User: The target is a DUF771 domain-containing protein from Schleiferilactobacillus harbinensis: MLLGTKIEANVNGMALMIQLPTGLHVVDDEYVAEHDTALARADMAGWWTMPELVKRYHQNPTWFADNVFQVPRFMKVLRGQCVMYPREGVKGYTCEPEAFGEFMKKWFPEIAQNAIKGGKS

The starting design is a nanobody: DVQLQESGGGSVQAGGSLTLSCTASGLTDRNYFMGWYRQAPGKERELIATIDSDGDPYYKDSVQGRFIITRDNTGDNTKSTVTLQMNRLKPEDTAVYYCNTVTYTGRDQTWGQGTRVTVSS

Predicted starting complex, target first:
């Protein structure tokens, strides 16, 4: 079980401790402007696996298989470049976050349109 | 082959709670997403909650904060049980809820028979 971030606020000299649910944060406008990029870079510090992909793109694992990882033309630019594909002893995909994120940003319009046309994944 | 046994469901008034349970058997290991989709009359089936082998959940925005998915991986590796606690139910939560398992590759997916949930105004 994961606990979210704790924050401390000072209100009229009184310190308050607030427990946030996992994934929620309190930020100001300057933080948002500067840390949208920094937060994305911190998230990309580790590998992305299917659980992270589901959370980030809001798609189920079968969607990724059918519309991204197992599409031959995408495999040519992903496999061995920014995605380690499943093989003996490796049960899922492992994505380098920066390059895979850029791939998804660049190709998402085509991926989304083809998924709609296919409709059967 | 993976077999799913679902339980729970039924009718409740708005604001009430229900618990769904799903036990998967015939697993080759614990590296599956397990969770629930739902389908309201005249609508497409939608993913509402899923949980990975480490117990890290994903929720669709419309149920975040109201639904809690948990997973019990104790025992042997061929079985796993997930529970969906549905709180503060609304009439729009009325649907058939389908348990689902899918491998991390997205290639092997199994569906339950469905459990009806009805929420009265």
């Amino acid at each position: 079980m994961l606990l979210g971030t704790k924050i401390e606020a000072n209100v009229n000299g009184m310190a308050l401790m607030i427990q946030l649910p996992t994934g929620l944060h309190v930020v100001d406008d300057e933080y948002v402007a500067e840390h949208d990029t920094a937060l994305a870079r911190a998230d990309m510090a580790g590998w992305w696996t299917m659980p992270e992909l589901v959370k980030r793109y809001h798609q189920n694992p079968t969607w990724f298989a059918d519309n991204v990882f197992q599409v031959p033309r995408f495999m040519k630019v992903l496999r061995g470049q920014c995605v380690m594909y499943p093989r003996e002893g490796v049960k899922g995909y492992t994505c380098e976050p920066e390059a895979f994120g850029e791939f998804m940003k660049k190709w998402f319009p085509e991926i989304a349109q083809n998924a709609i046309k296919g409709g059967k994944s | 082959d993976v077999q799913l046994q679902e339980s729970g469901g039924g009718s409740v008034q708005a604001g009430g709670s229900l618990t769904l349970s799903c036990t998967a058997s015939g697993l080759t290991d614990r590296n599956y997403f397990m969770g629930w989709y739902r389908q309201a009359p005249g609508k497409e089936r939608e993913l509402i909650a899923t949980i990975d082998s480490d117990g890290d959940p994903y929720y669709k925005d419309s149920v975040q904060g109201r639904f809690i998915i948990t997973r019990d991986n104790t025992g042997d590796n061929t079985k796993s049980t997930v529970t969906l606690q549905m709180n503060r139910l609304k009439p729009e939560d009325t649907a058939v809820y389908y348990c689902n398992t899918v491998t991390y590759t997205g290639r092997d997916q199994t569906w339950g028979q469905g459990t009806r949930v009805t929420v009265s105004s």

How does it sit?

Reply: All structures and outcomes here are computed; none is measured. Numbering runs sequentially along each chain.

In CDR1, F33 lies against target M50, P51, V54 and P61, while D29 forms a salt bridge with target K91. In CDR2, D52 meets target P51, D56 pairs with target K55, and Y58 covers target V54, K55 and H58. Framework Y37 and L47 flank target N60, and CDR3 reaches across target P51, P61, T62, Q70 and P86.

User: What does D56E/T105I do?

Reply: The predicted effect is negative. D56 bridges to target K55, and T105 in CDR3 rests on target P86. One substitution lengthens the acid and the other removes a hydroxyl, but the variant has no reliable placement to show which matters.

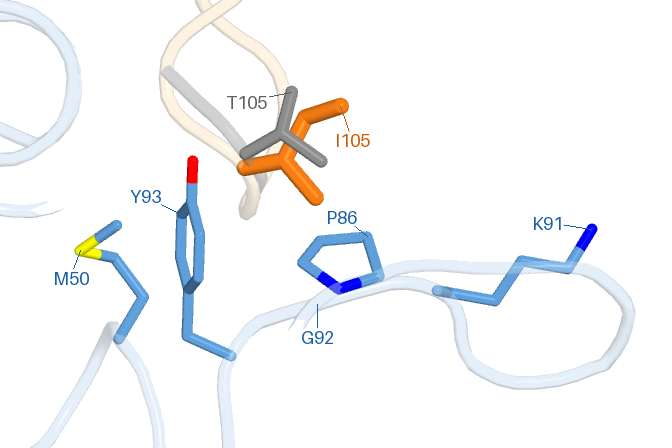
T105I near target P86, K91 and Y93, with the old side chain gray, the new orange and the target blue. The close-ups each come from a single predicted structure, whose polar contacts are dashed; a bond that most other predictions lack is treated as absent in the text.

User: And G106S/R107S in CDR3?

Reply: This is strongly negative in the prediction. G106 has a backbone hydrogen bond to target T62, and R107 lies along target Q70. The variant's position is uncertain; serine may restrict the loop at 106 or offer too little surface at 107.

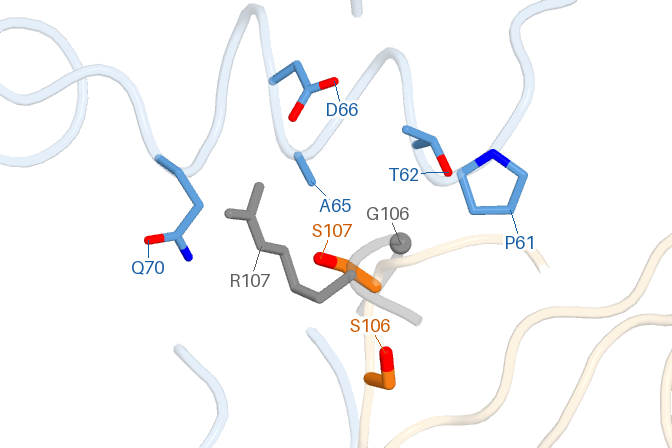
G106S/R107S overlaid on the earlier pose, near target T62 and Q70.

User: What about D56Y/Y58W/G106Q?

Reply: The predicted effect is large and negative, with no dependable docking. The substitutions remove the charge facing target K55, replace the tyrosine hydrogen-bonded to target H58, and add a side chain near target T62. Crowding is one possible cause.

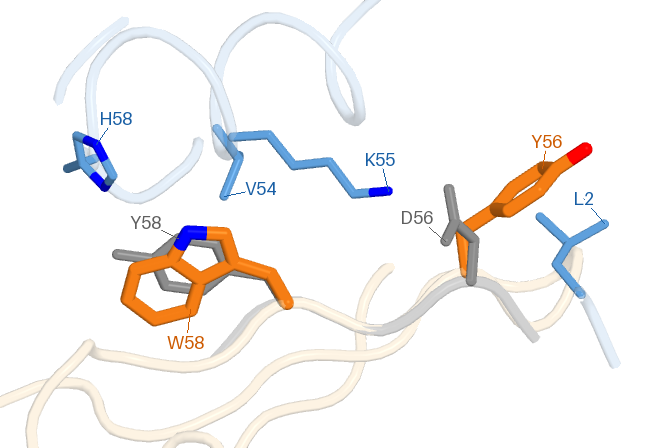
D56Y/Y58W overlaid on the earlier pose, beside target V54, K55 and H58.

User: How does T105D/R107L fare?

Reply: Its predicted effect is strongly positive, making it the current lead. Where T105 touches target P86, D105 lies against target Y93 with a backbone hydrogen bond. L107 keeps arginine's contact with target Q70, suggesting that positive charge is unnecessary there. Binder Q109 gains contact with target T62 as G106 loses its bond to it. Neither substitution can be credited alone.

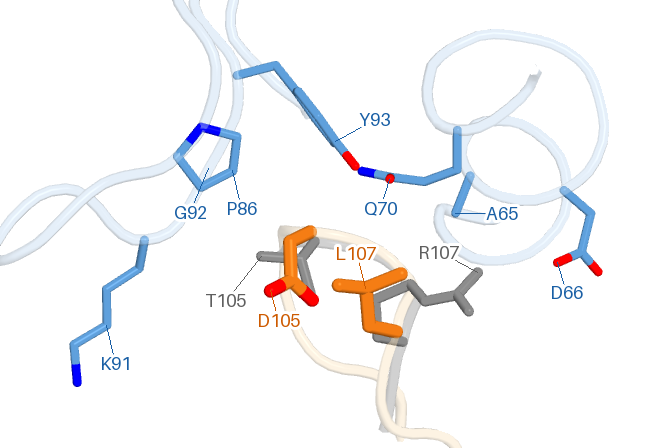
T105D/R107L with target Q70, P86 and Y93.

User: From that lead, what does D52V/Y104E/G106V give?

Reply: A large negative predicted effect. In the lead, D52 grazes target P51, Y104 in CDR3 rests on it, and G106 skims target P61, T62 and A65. The variant cannot be placed reliably, though a branched valine may fit poorly where glycine lies so close.

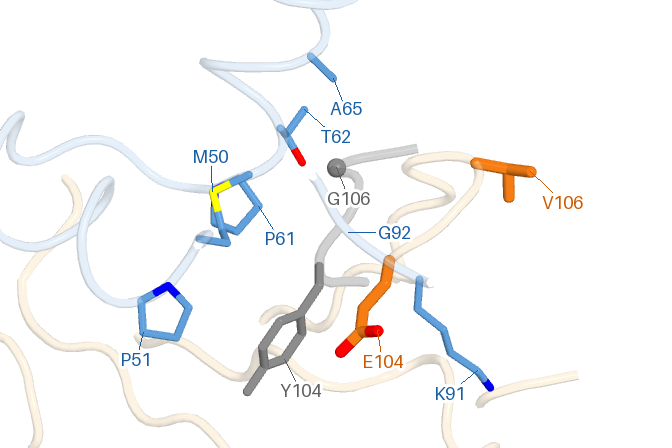
Y104E/G106V overlaid on the earlier pose, near target P51, P61 and T62.

User: What happens with F33W/D56E/L107F?

Reply: The prediction turns sharply negative. All three side chains grow: F33 on the target's hydrophobic patch around M50 and P61, D56 at target K55, and L107 at target Q70. They may outgrow their spaces, but no trustworthy pose shows this.

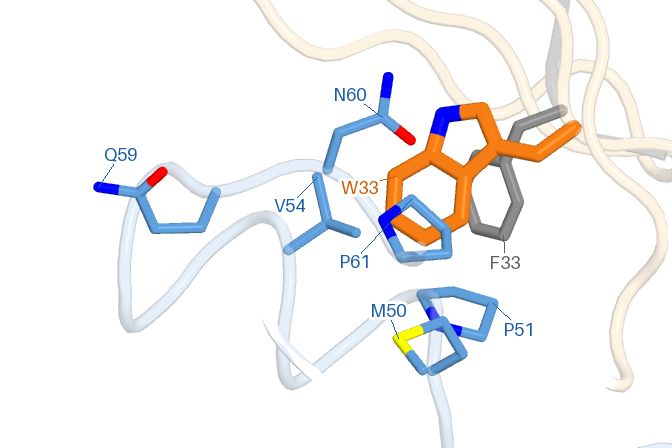
F33W overlaid on the earlier pose, among target M50, P51, V54 and P61.

User: And V102W/Y104R/L107H, all in CDR3?

Reply: The predicted effect is heavily negative, and the binding mode is unresolved. V102 makes a compact hydrophobic contact with target P61, where tryptophan may be too big. Arginine replaces the ring on target P51, and histidine puts a more polar group at target Q70.

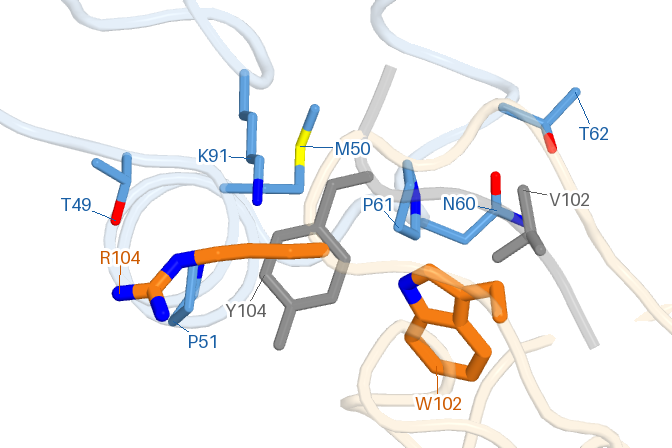
V102W/Y104R near target M50, P51, P61 and K91.

User: What comes of V102Y/G106T/Q109Y?

Reply: The predicted effect is negative by a wide margin. This trial enlarges the residue on target P61, fills the glycine position, and replaces CDR3's Q109, which hydrogen-bonds to target T62 in the lead. No firm pose emerges; excess bulk is a plausible reason.

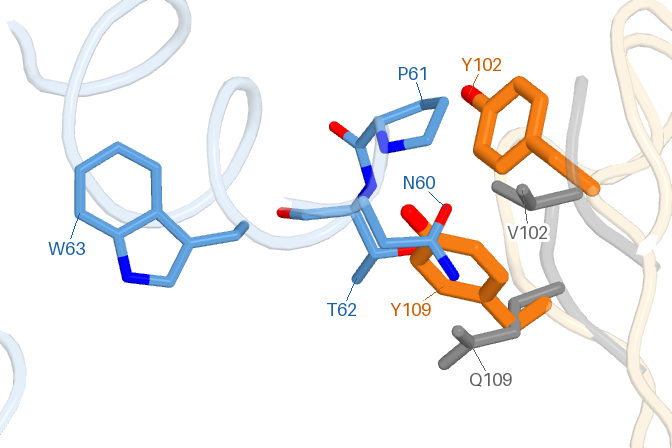
V102Y/Q109Y overlaid on the earlier pose, near target N60, P61 and T62.

User: How about Y104G/D105N/Q109D?

Reply: Here the predicted effect is strongly negative, without a credible pose. Glycine removes the side chain on target P51, asparagine neutralizes the acid beside target Y93, and aspartate may be too short to reach target T62.

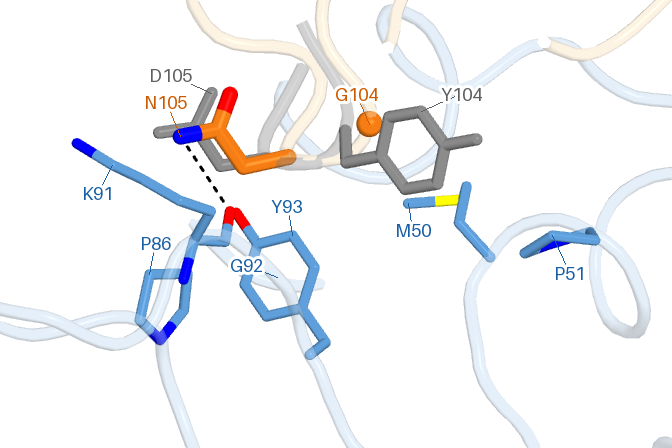
Y104G/D105N near target P51, K91 and Y93.

User: What does N31D/S53T/Y104E do?

Reply: The predicted effect is positive, and this becomes the current lead. N31 in CDR1 has no stable contact, whereas D31 forms a salt bridge with target K91, to which binder D29 adds a backbone hydrogen bond. Position 104 moves from target P51 to M50 and G92, and binder F33 loses target V54. CDR2's position 53 makes no lasting contact either way.

Extra negative charge near the lysine plausibly helps. Y104E also appears in an earlier negative trial, so its accompanying substitutions matter.

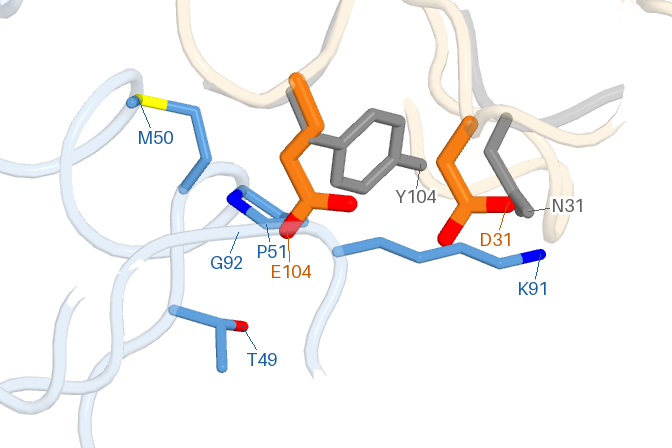
N31D/Y104E with target M50, P51, K91 and G92.

User: What follows from D31Y/D105N?

Reply: A strongly negative effect is predicted. Y31 trades the salt bridge with target K91 for contact with target P51, while N105 keeps aspartate's contacts with target Y93. Binder F33 regains target V54, but framework Y37 and L47 leave target N60. Losing two acids may matter, as may that framework shift.

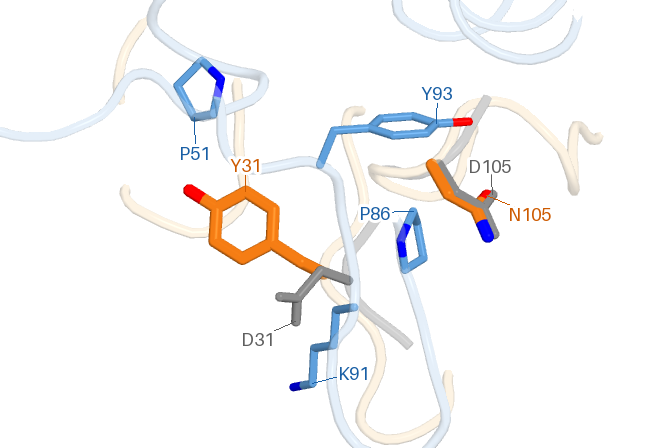
D31Y/D105N with target P51, K91 and Y93.

User: And Y58L/V102M/Q109V?

Reply: The predicted effect is very negative, with no settled placement. Leucine and valine cannot make the side-chain hydrogen bonds that Y58 and Q109 can offer target H58 and T62. Methionine also lengthens the residue on target P61.

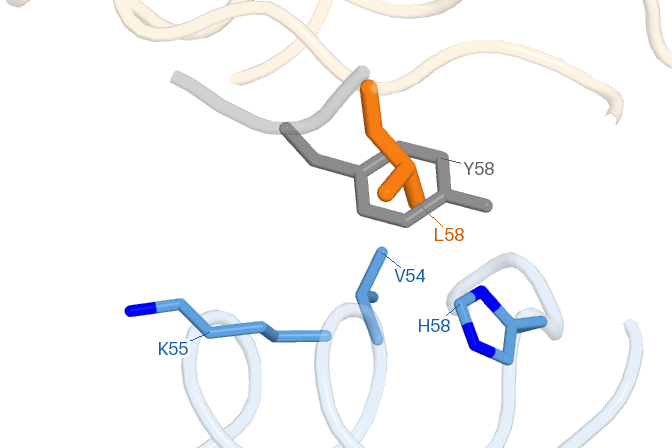
Y58L beside target V54, K55 and H58.

User: Where does D52F/G55D/Q109E come out?

Reply: On the positive side of the prediction, so it becomes the current lead. F52 keeps the contact with target P51, and an aromatic ring may suit proline better than an acid does. In CDR2, D55 brushes target P51 and K55, where glycine has no stable contact. E109 preserves the hydrogen bond to target T62.

Elsewhere, binder F33 regains target V54, and D56 swaps its salt bridge with target K55 for a backbone hydrogen bond. Binder D29 loses its backbone bond to target K91, and E104 leaves target M50. With such mixed changes, the contacts do not single out a cause.

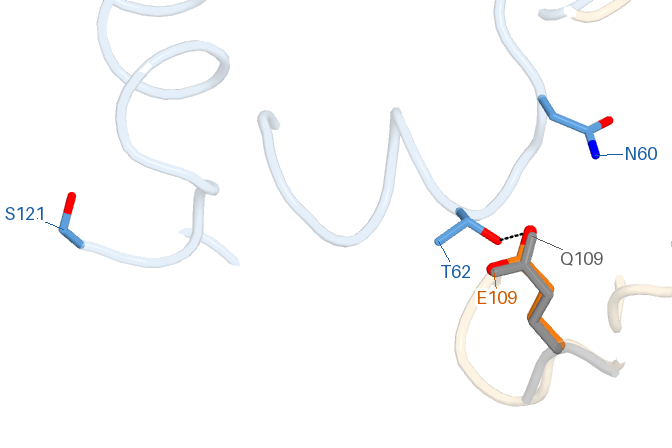
Q109E near target N60 and T62.

User: What about D31N/T53S/E104W?

Reply: Its predicted effect is large and negative. N31 loses the salt bridge with target K91, and position 53 still makes no stable contact. W104 touches target T49 and K91 as well as the G92 that glutamate meets. Broader contact apparently does not compensate for removing acids near the lysine.

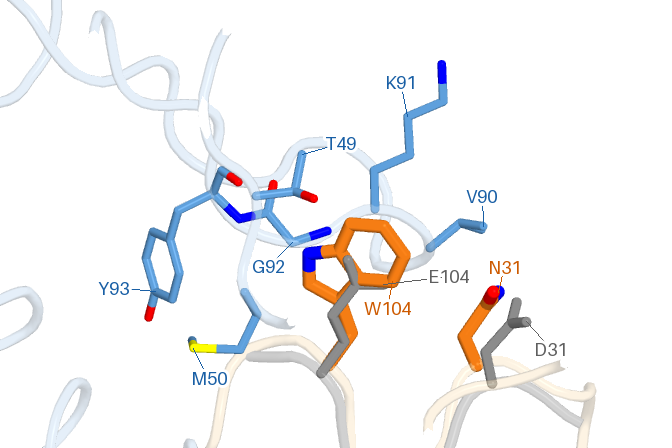
D31N/E104W with target T49, K91 and G92.

User: And D31N/E104W/D105T?

Reply: The predicted effect is again strongly negative. N31 only grazes target K91, while W104 lies against it and hydrogen-bonds to its backbone. T105 keeps the backbone bond to target Y93 but rests on target P86. The substitutions shared with the previous trial point to lost charge or added bulk, without separating the two.

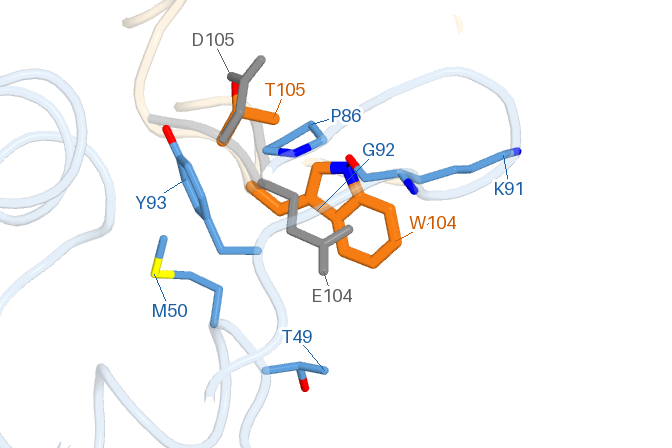
E104W/D105T with target P86, K91 and Y93.

User: Which design is best overall?

Reply: The lead carrying N31D/D52F/S53T/G55D/Y104E/T105D/R107L/Q109E, predicted to be far better than the start, with a confidently modelled interface: DVQLQESGGGSVQAGGSLTLSCTASGLTDRDYFMGWYRQAPGKERELIATIFTDDDPYYKDSVQGRFIITRDNTGDNTKSTVTLQMNRLKPEDTAVYYCNTVTEDGLDETWGQGTRVTVSS

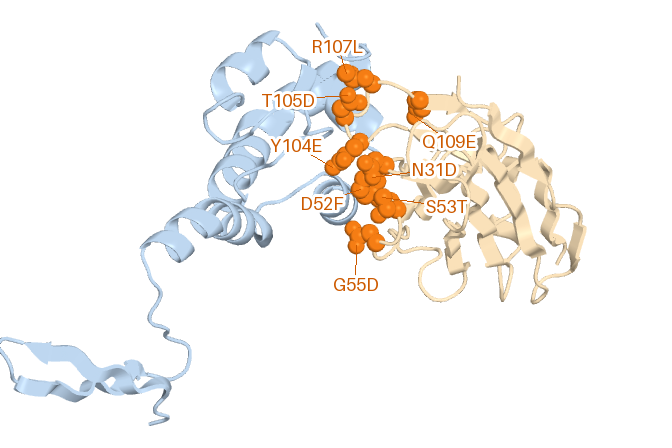
The final complex, with the target pale blue, the binder pale orange and the changed side chains as orange spheres.

User: So what does this target want from a binder?

Reply: The predictions favor acids around target K91: binder D29 and D31 form salt bridges with it, while E104 and D105 meet neighboring target G92 and Y93. They favor hydrophobic cover for target M50, P51, V54 and P61, supplied by binder F33, F52 and compact V102, with L107 at target Q70.

Polar partners complete the modelled interface: binder Y58 for target H58, Y37 and N100 for target N60, and glutamine or glutamate at 109 for target T62. Binder D56 makes a backbone hydrogen bond with target K55.

The predictions disfavor removing the acids near target K91, enlarging binder F33 or V102, and replacing D56, Y58 or G106. Every trial combines substitutions, so these preferences remain inferences about individual positions.